A minibinder against an ankyrin repeat protein

A tryptophan sits in a loop near the start of the target chain, offering a broad aromatic ring to pack against and a backbone open to hydrogen bonding. The target is an ankyrin repeat domain-containing protein from Actinomycetes, possibly just one domain of it.

Target sequence: MSSVGWQLEVDWPGVIEAGLLRESHVDNINRLADVAKVGNWEAVFRLLDRERFLSANQWRIAGDSWFTPLHQAVWLGASSEVVDELIRRGAWRSLRNAEGDRPIDIALKRNHQHLADALTVRDLSDNEFAKVCCMGQVPI

The starting design, a 64-residue minibinder: MTLKEFFEGKKKFYKEMKEEYIKENGELDYDDFYLLLKELNVFMYNKWLKGYSPEEAYKIYLSQ

That tryptophan is target W12. Every structure and outcome here was computed, so the comparisons are forecasts of binding rather than measurements. Each candidate was made from the best design so far, called the reference, and compared with it. The starting design had no reliable pose on the target, so its residues had no contacts that could be assigned.

The first candidate carried N41->S, shortening a polar side chain in the binder's second helix. It was predicted to be harmless, though no help either. The pose stayed uncertain and the mutation was not kept.

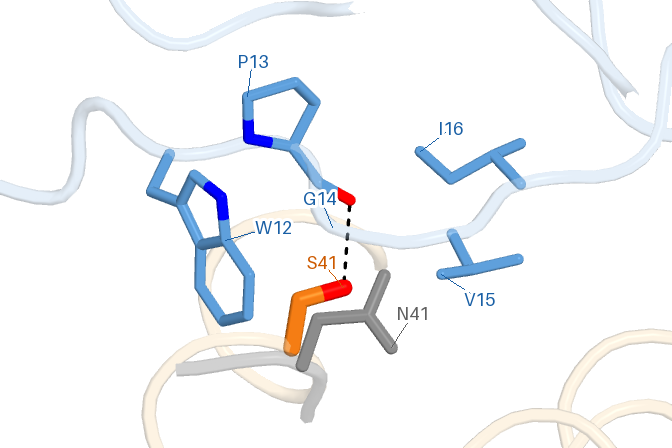
N41->S near target W12, G14 and V15, with the old side chain gray, the new one orange and target residues blue, as in all close-ups. Only one of the repeated predictions is pictured each time, with dashes for its possible hydrogen bonds; some don't hold up in repeat predictions, and the text doesn't count them.

Y45->G removed an aromatic side chain one turn further along. This candidate underperformed in silico, still without a settled pose. Glycine offers little packing surface and tends to destabilize helices, and either could have mattered.

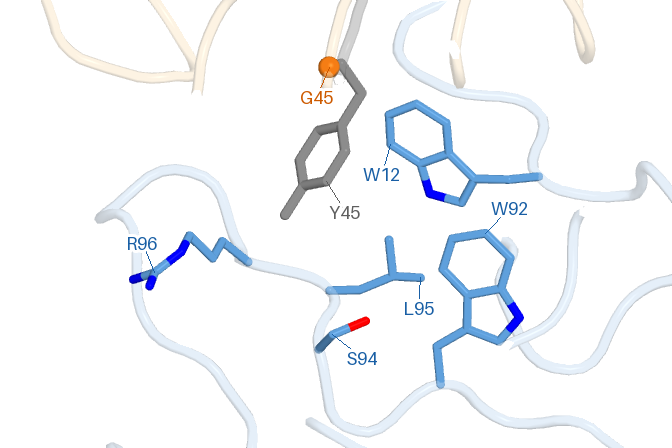
Y45->G near target W12, L95 and R96.

Next, Y30->E, Y34->Q and Y45->E replaced three tyrosines of the second helix with polar or acidic residues. Together they were predicted to be harmful. Lost aromatic surface was a plausible cause, but no single position could be blamed.

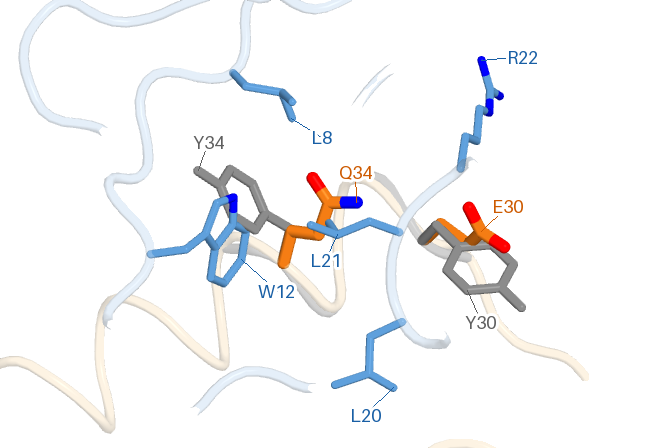
Y34->Q and Y30->E near target L20, L21 and R22, with the old binder laid onto the new pose.

K18->L in the first helix came with F33->D and K38->E in the second. The combination underperformed in silico. It made the binder considerably more acidic, though without a trustworthy pose the reason remained open.

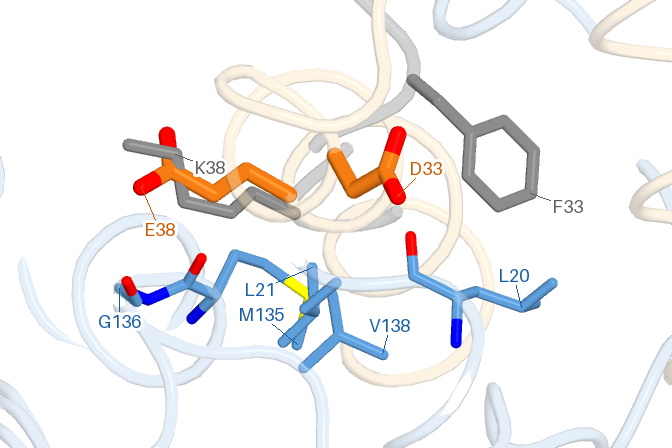
K38->E and F33->D near target L20, L21 and M135, with the old binder laid onto the new pose.

L37->I, N41->S and Y45->F were milder changes along one face of the second helix. The prediction for the set was harmful. Since N41->S alone had been neutral, suspicion fell on the branched isoleucine, the missing tyrosine hydroxyl, or the combination.

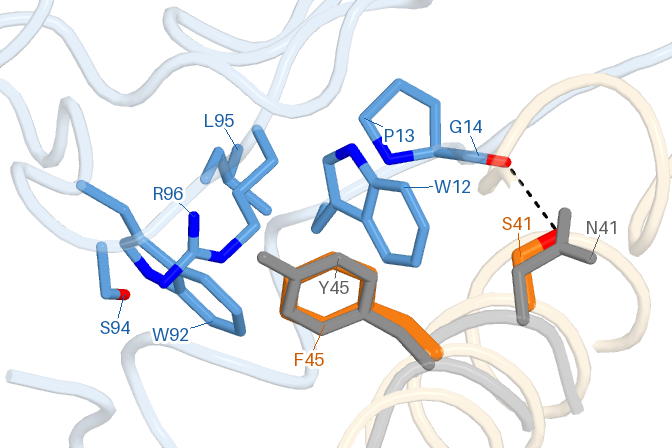
Y45->F and N41->S near target W12, L95 and R96.

K50->Q removed a positive charge late in the second helix. It made no appreciable difference in silico and was left behind.

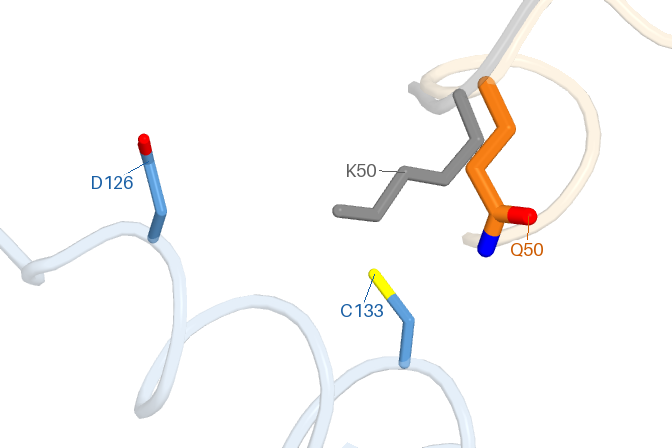
K50->Q near target D126 and C133.

Another candidate combined K4->R and K18->D in the first helix with Y45->R in the second. It underperformed the reference in silico, with no dependable contacts to explain why. Every candidate lacking binder Y45 had so far fallen short.

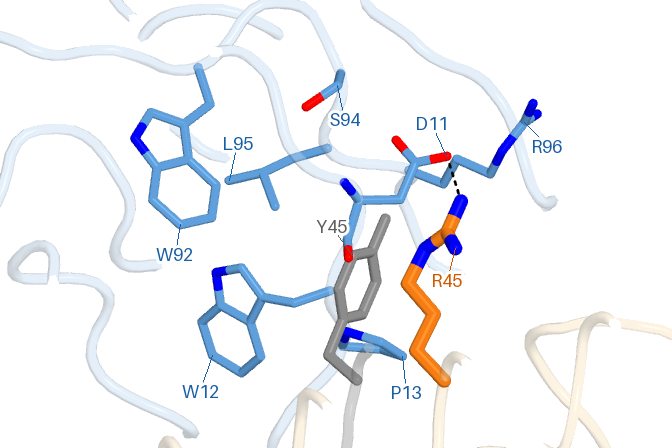
Y45->R near target W12, W92 and R96.

G9->E put a residue that generally favors helices into the first helix. This was predicted to be harmless, but it brought no gain and no clear pose, and the reference stood.

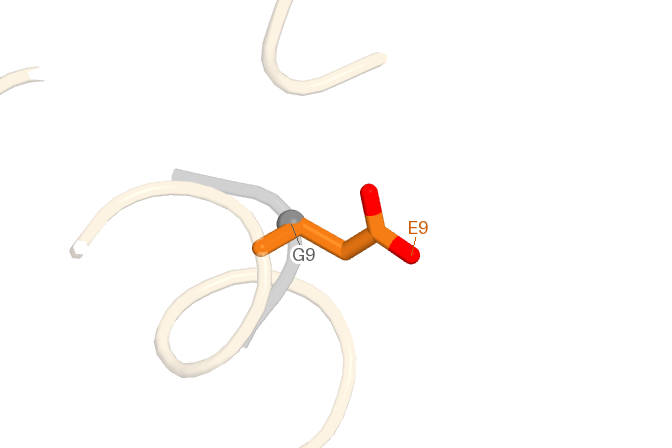
G9->E, with no target residue close enough to be drawn.

Y30->L exchanged an aromatic ring for an aliphatic group early in the second helix. The candidate came out about level in silico, its placement still unresolved, and was not carried forward.

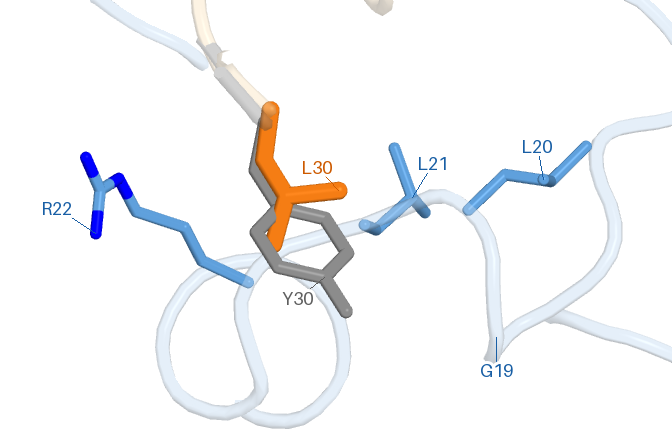
Y30->L near target L20, L21 and R22.

Y14->N replaced a bulky first-helix residue, also without assignable contacts, with a small amide. The candidate outperformed in silico and became the reference. A pose now emerged, with binder N14 hydrogen bonding to target E17 and packing against target L20. The shorter side chain probably let the helix approach the target loop while supplying a donor for the glutamate.

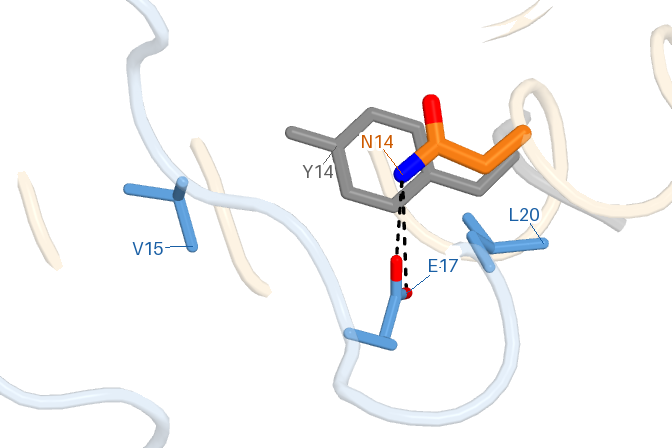
Y14->N near target V15, E17 and L20.

K11->P changed a first-helix lysine that lay against target E17. It was predicted to be helpful and was kept. The proline still touched target E17, while binder N14 gained packing there and a hydrogen bond to the backbone of target V15. Binder K10 also packed against that valine, although binder Y34 lost its contacts with target P13 and Q58. Proline usually disrupts helices, but here it may have reshaped the helix to fit the loop more closely.

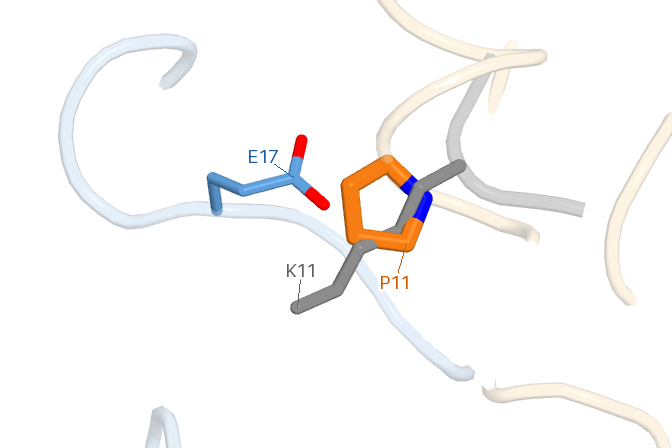
K11->P beside target E17.

Y45->R was then tried alone. The binder's tyrosine had packed against target W12 and L95 and hydrogen bonded to the backbone of target R96. The mutation was predicted to be severely harmful, and the pose became unreliable again. A flexible, charged side chain was probably a poor substitute for a ring on this greasy patch, especially beside a target arginine.

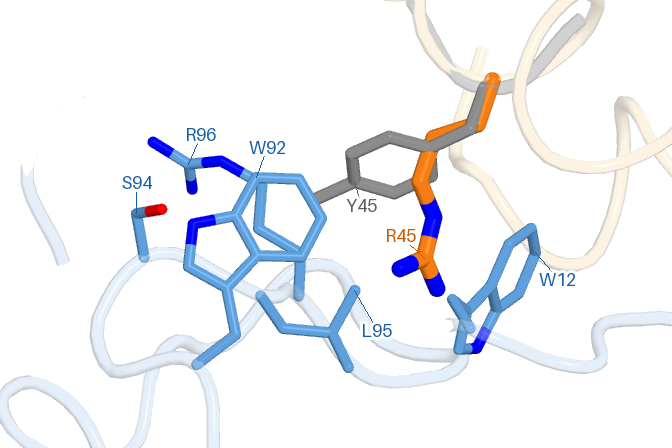
Y45->R near target W12, L95 and R96, with the variant laid onto the earlier design's pose.

K10->M, E39->M and V42->L came together. Binder K10 had packed against target V15 and hydrogen bonded to its backbone, binder E39 had no lasting contact, and binder V42 only grazed target V10 and W12. This candidate outperformed by a wide margin in silico, and all three mutations entered the reference.

Binder M10 kept the packing on target V15, binder M39 brushed target V10, and binder L42 reached target W12, W92 and C133. Further away, binder Y30 left target L20 and hydrogen bonded to target H25 and the backbone of target R22, while binder D31 lost its salt bridge to that arginine. Better filling of the hydrophobic pocket by leucine was an attractive explanation, but none of the three mutations was tested alone.

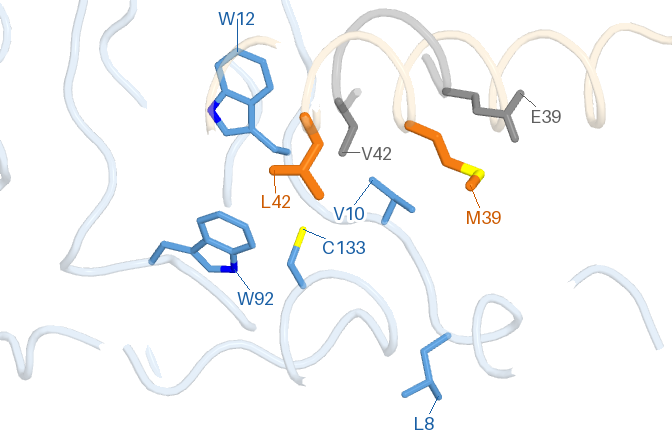
V42->L and E39->M near target V10, W12, W92 and C133.

The next candidate carried L3->M, K38->L and L42->S. Binder L3 had rested on target W66 and R96, binder K38 had hydrogen bonded to the backbone of target V10, and binder L42 had occupied the pocket by target W12. The trio was predicted to be very harmful. Binder M3 kept the old contacts and added target W12, while binder L38 packed on target P13 without the hydrogen bond. Binder S42 touched target V10 and bonded to the backbone of target W12 but no longer reached W92 or C133. Binder K4 also lost its salt bridge to target D64. An emptied pocket and the missing lysine were both plausible causes.

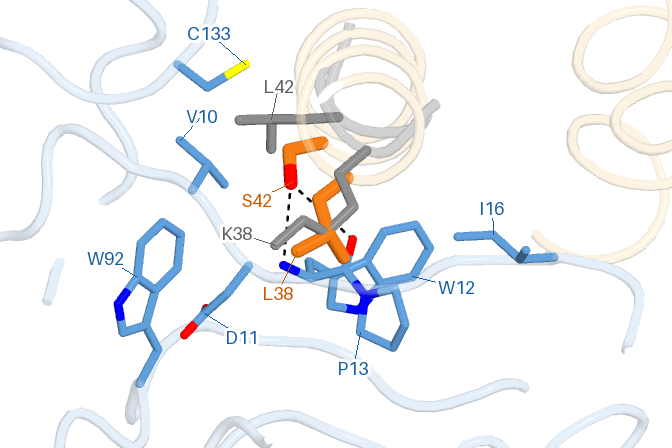
L42->S and K38->L near target V10, W12, P13, W92 and C133.

K18->M removed the charge from a binder residue that packed against target L20. It underperformed badly in silico. Methionine still touched that leucine, so the local contact did not explain the result. Binder N14 lost its own packing on target L20, and binder Y30 lost its hydrogen bonds to target R22 and H25, suggesting a wider shift.

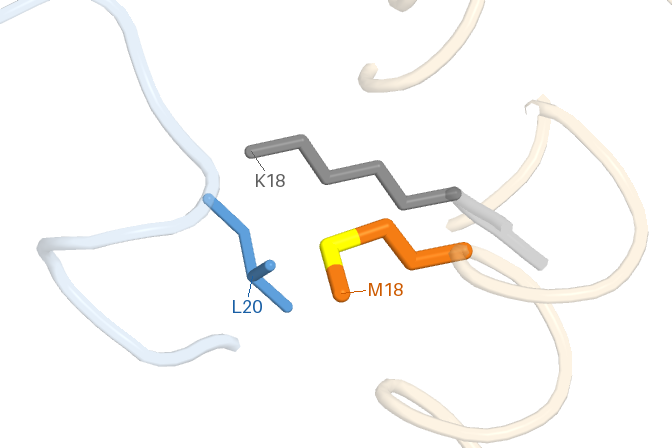
K18->M beside target L20.

Y45->M offered an uncharged replacement for the tyrosine that touched target W12, L95 and R96. Here the prediction was strongly harmful. Of these, methionine kept only target W12, and binder K4 slipped off target W66. Taken with the earlier substitutions, this suggested that the position needed tyrosine's rigid ring and probably its hydroxyl, with hydrophobicity alone being insufficient.

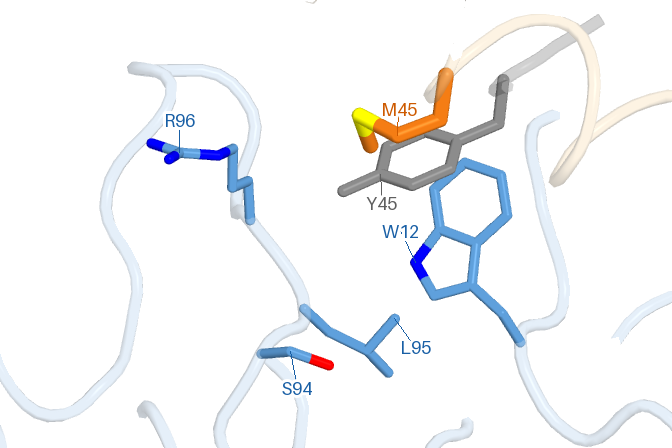
Y45->M near target W12, L95 and R96.

L35->E put an acid in place of a second-helix leucine that packed against target V10. The candidate fell far behind, underperforming the reference in silico. The glutamate made no persistent target contact, and binder Y30 lost its hold on target R22 and H25. A carboxylate likely preferred water to the nonpolar valine.

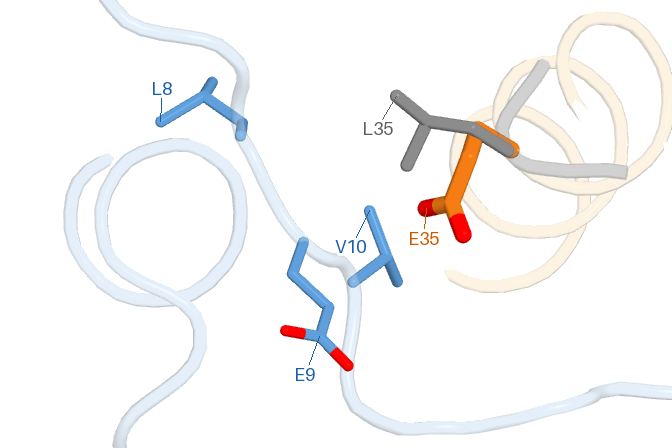
L35->E near target L8, E9 and V10.

K38->R preserved the positive charge of the lysine that bonded to the backbone of target V10. It was predicted to be highly harmful. Arginine formed a salt bridge with target D11 and packed on target P13, but the original bond was gone, as were the hydrogen bonds of binder Y30. Lysine's compact tip may have suited that backbone better, so a new salt bridge was no guarantee of improvement.

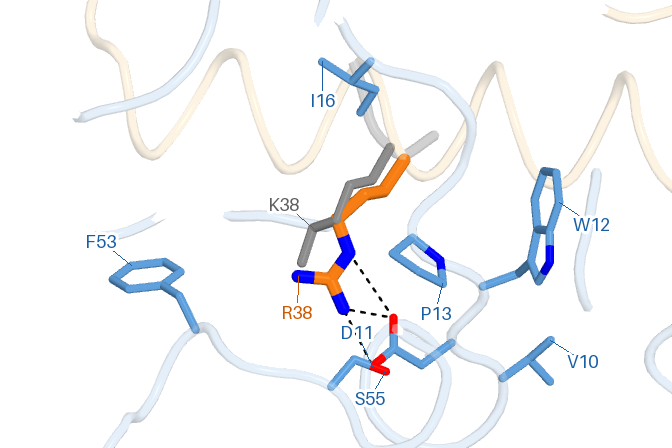
K38->R near target V10, D11 and P13.

The best design overall carried K10->M, K11->P, Y14->N, E39->M and V42->L. It far outperformed the start in silico and had a confidently predicted interface.

Final sequence: MTLKEFFEGMPKFNKEMKEEYIKENGELDYDDFYLLLKMLNLFMYNKWLKGYSPEEAYKIYLSQ

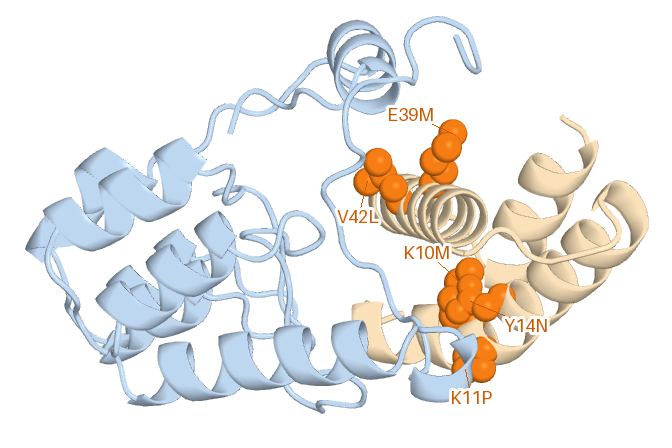
The final complex, with the target pale blue, the binder pale orange and the side chains that differ from the start as orange spheres.

For this target, the predictions favored hydrophobic cover around target W12, supplied by binder F7, L42 and Y45, with a leucine-sized group at position 42 reaching target W92 and C133. Binder position 45 favored tyrosine, which also reached target L95 and the R96 backbone. Beside target V10, the preference was for a nonpolar residue at binder position 35 and lysine at 38. Along target V15 to L20, it was for a small amide at binder position 14, proline at 11 and lysine at 18.

The modelled interface also drew on binder L3, K4 and W48 around target D64, W66 and R96, on binder M10 and N41 at target V15, and on binder Y34 and L37 at target I16, though their individual value was not established. The hydrogen bonds from binder Y30 to target R22 and H25 accompanied the best predictions, perhaps as a sign of good seating. The predictions argued against charge at binder positions 35 and 45, against a bulky ring at 14, and against assuming that a similar side chain could stand in for binder K18 or K38.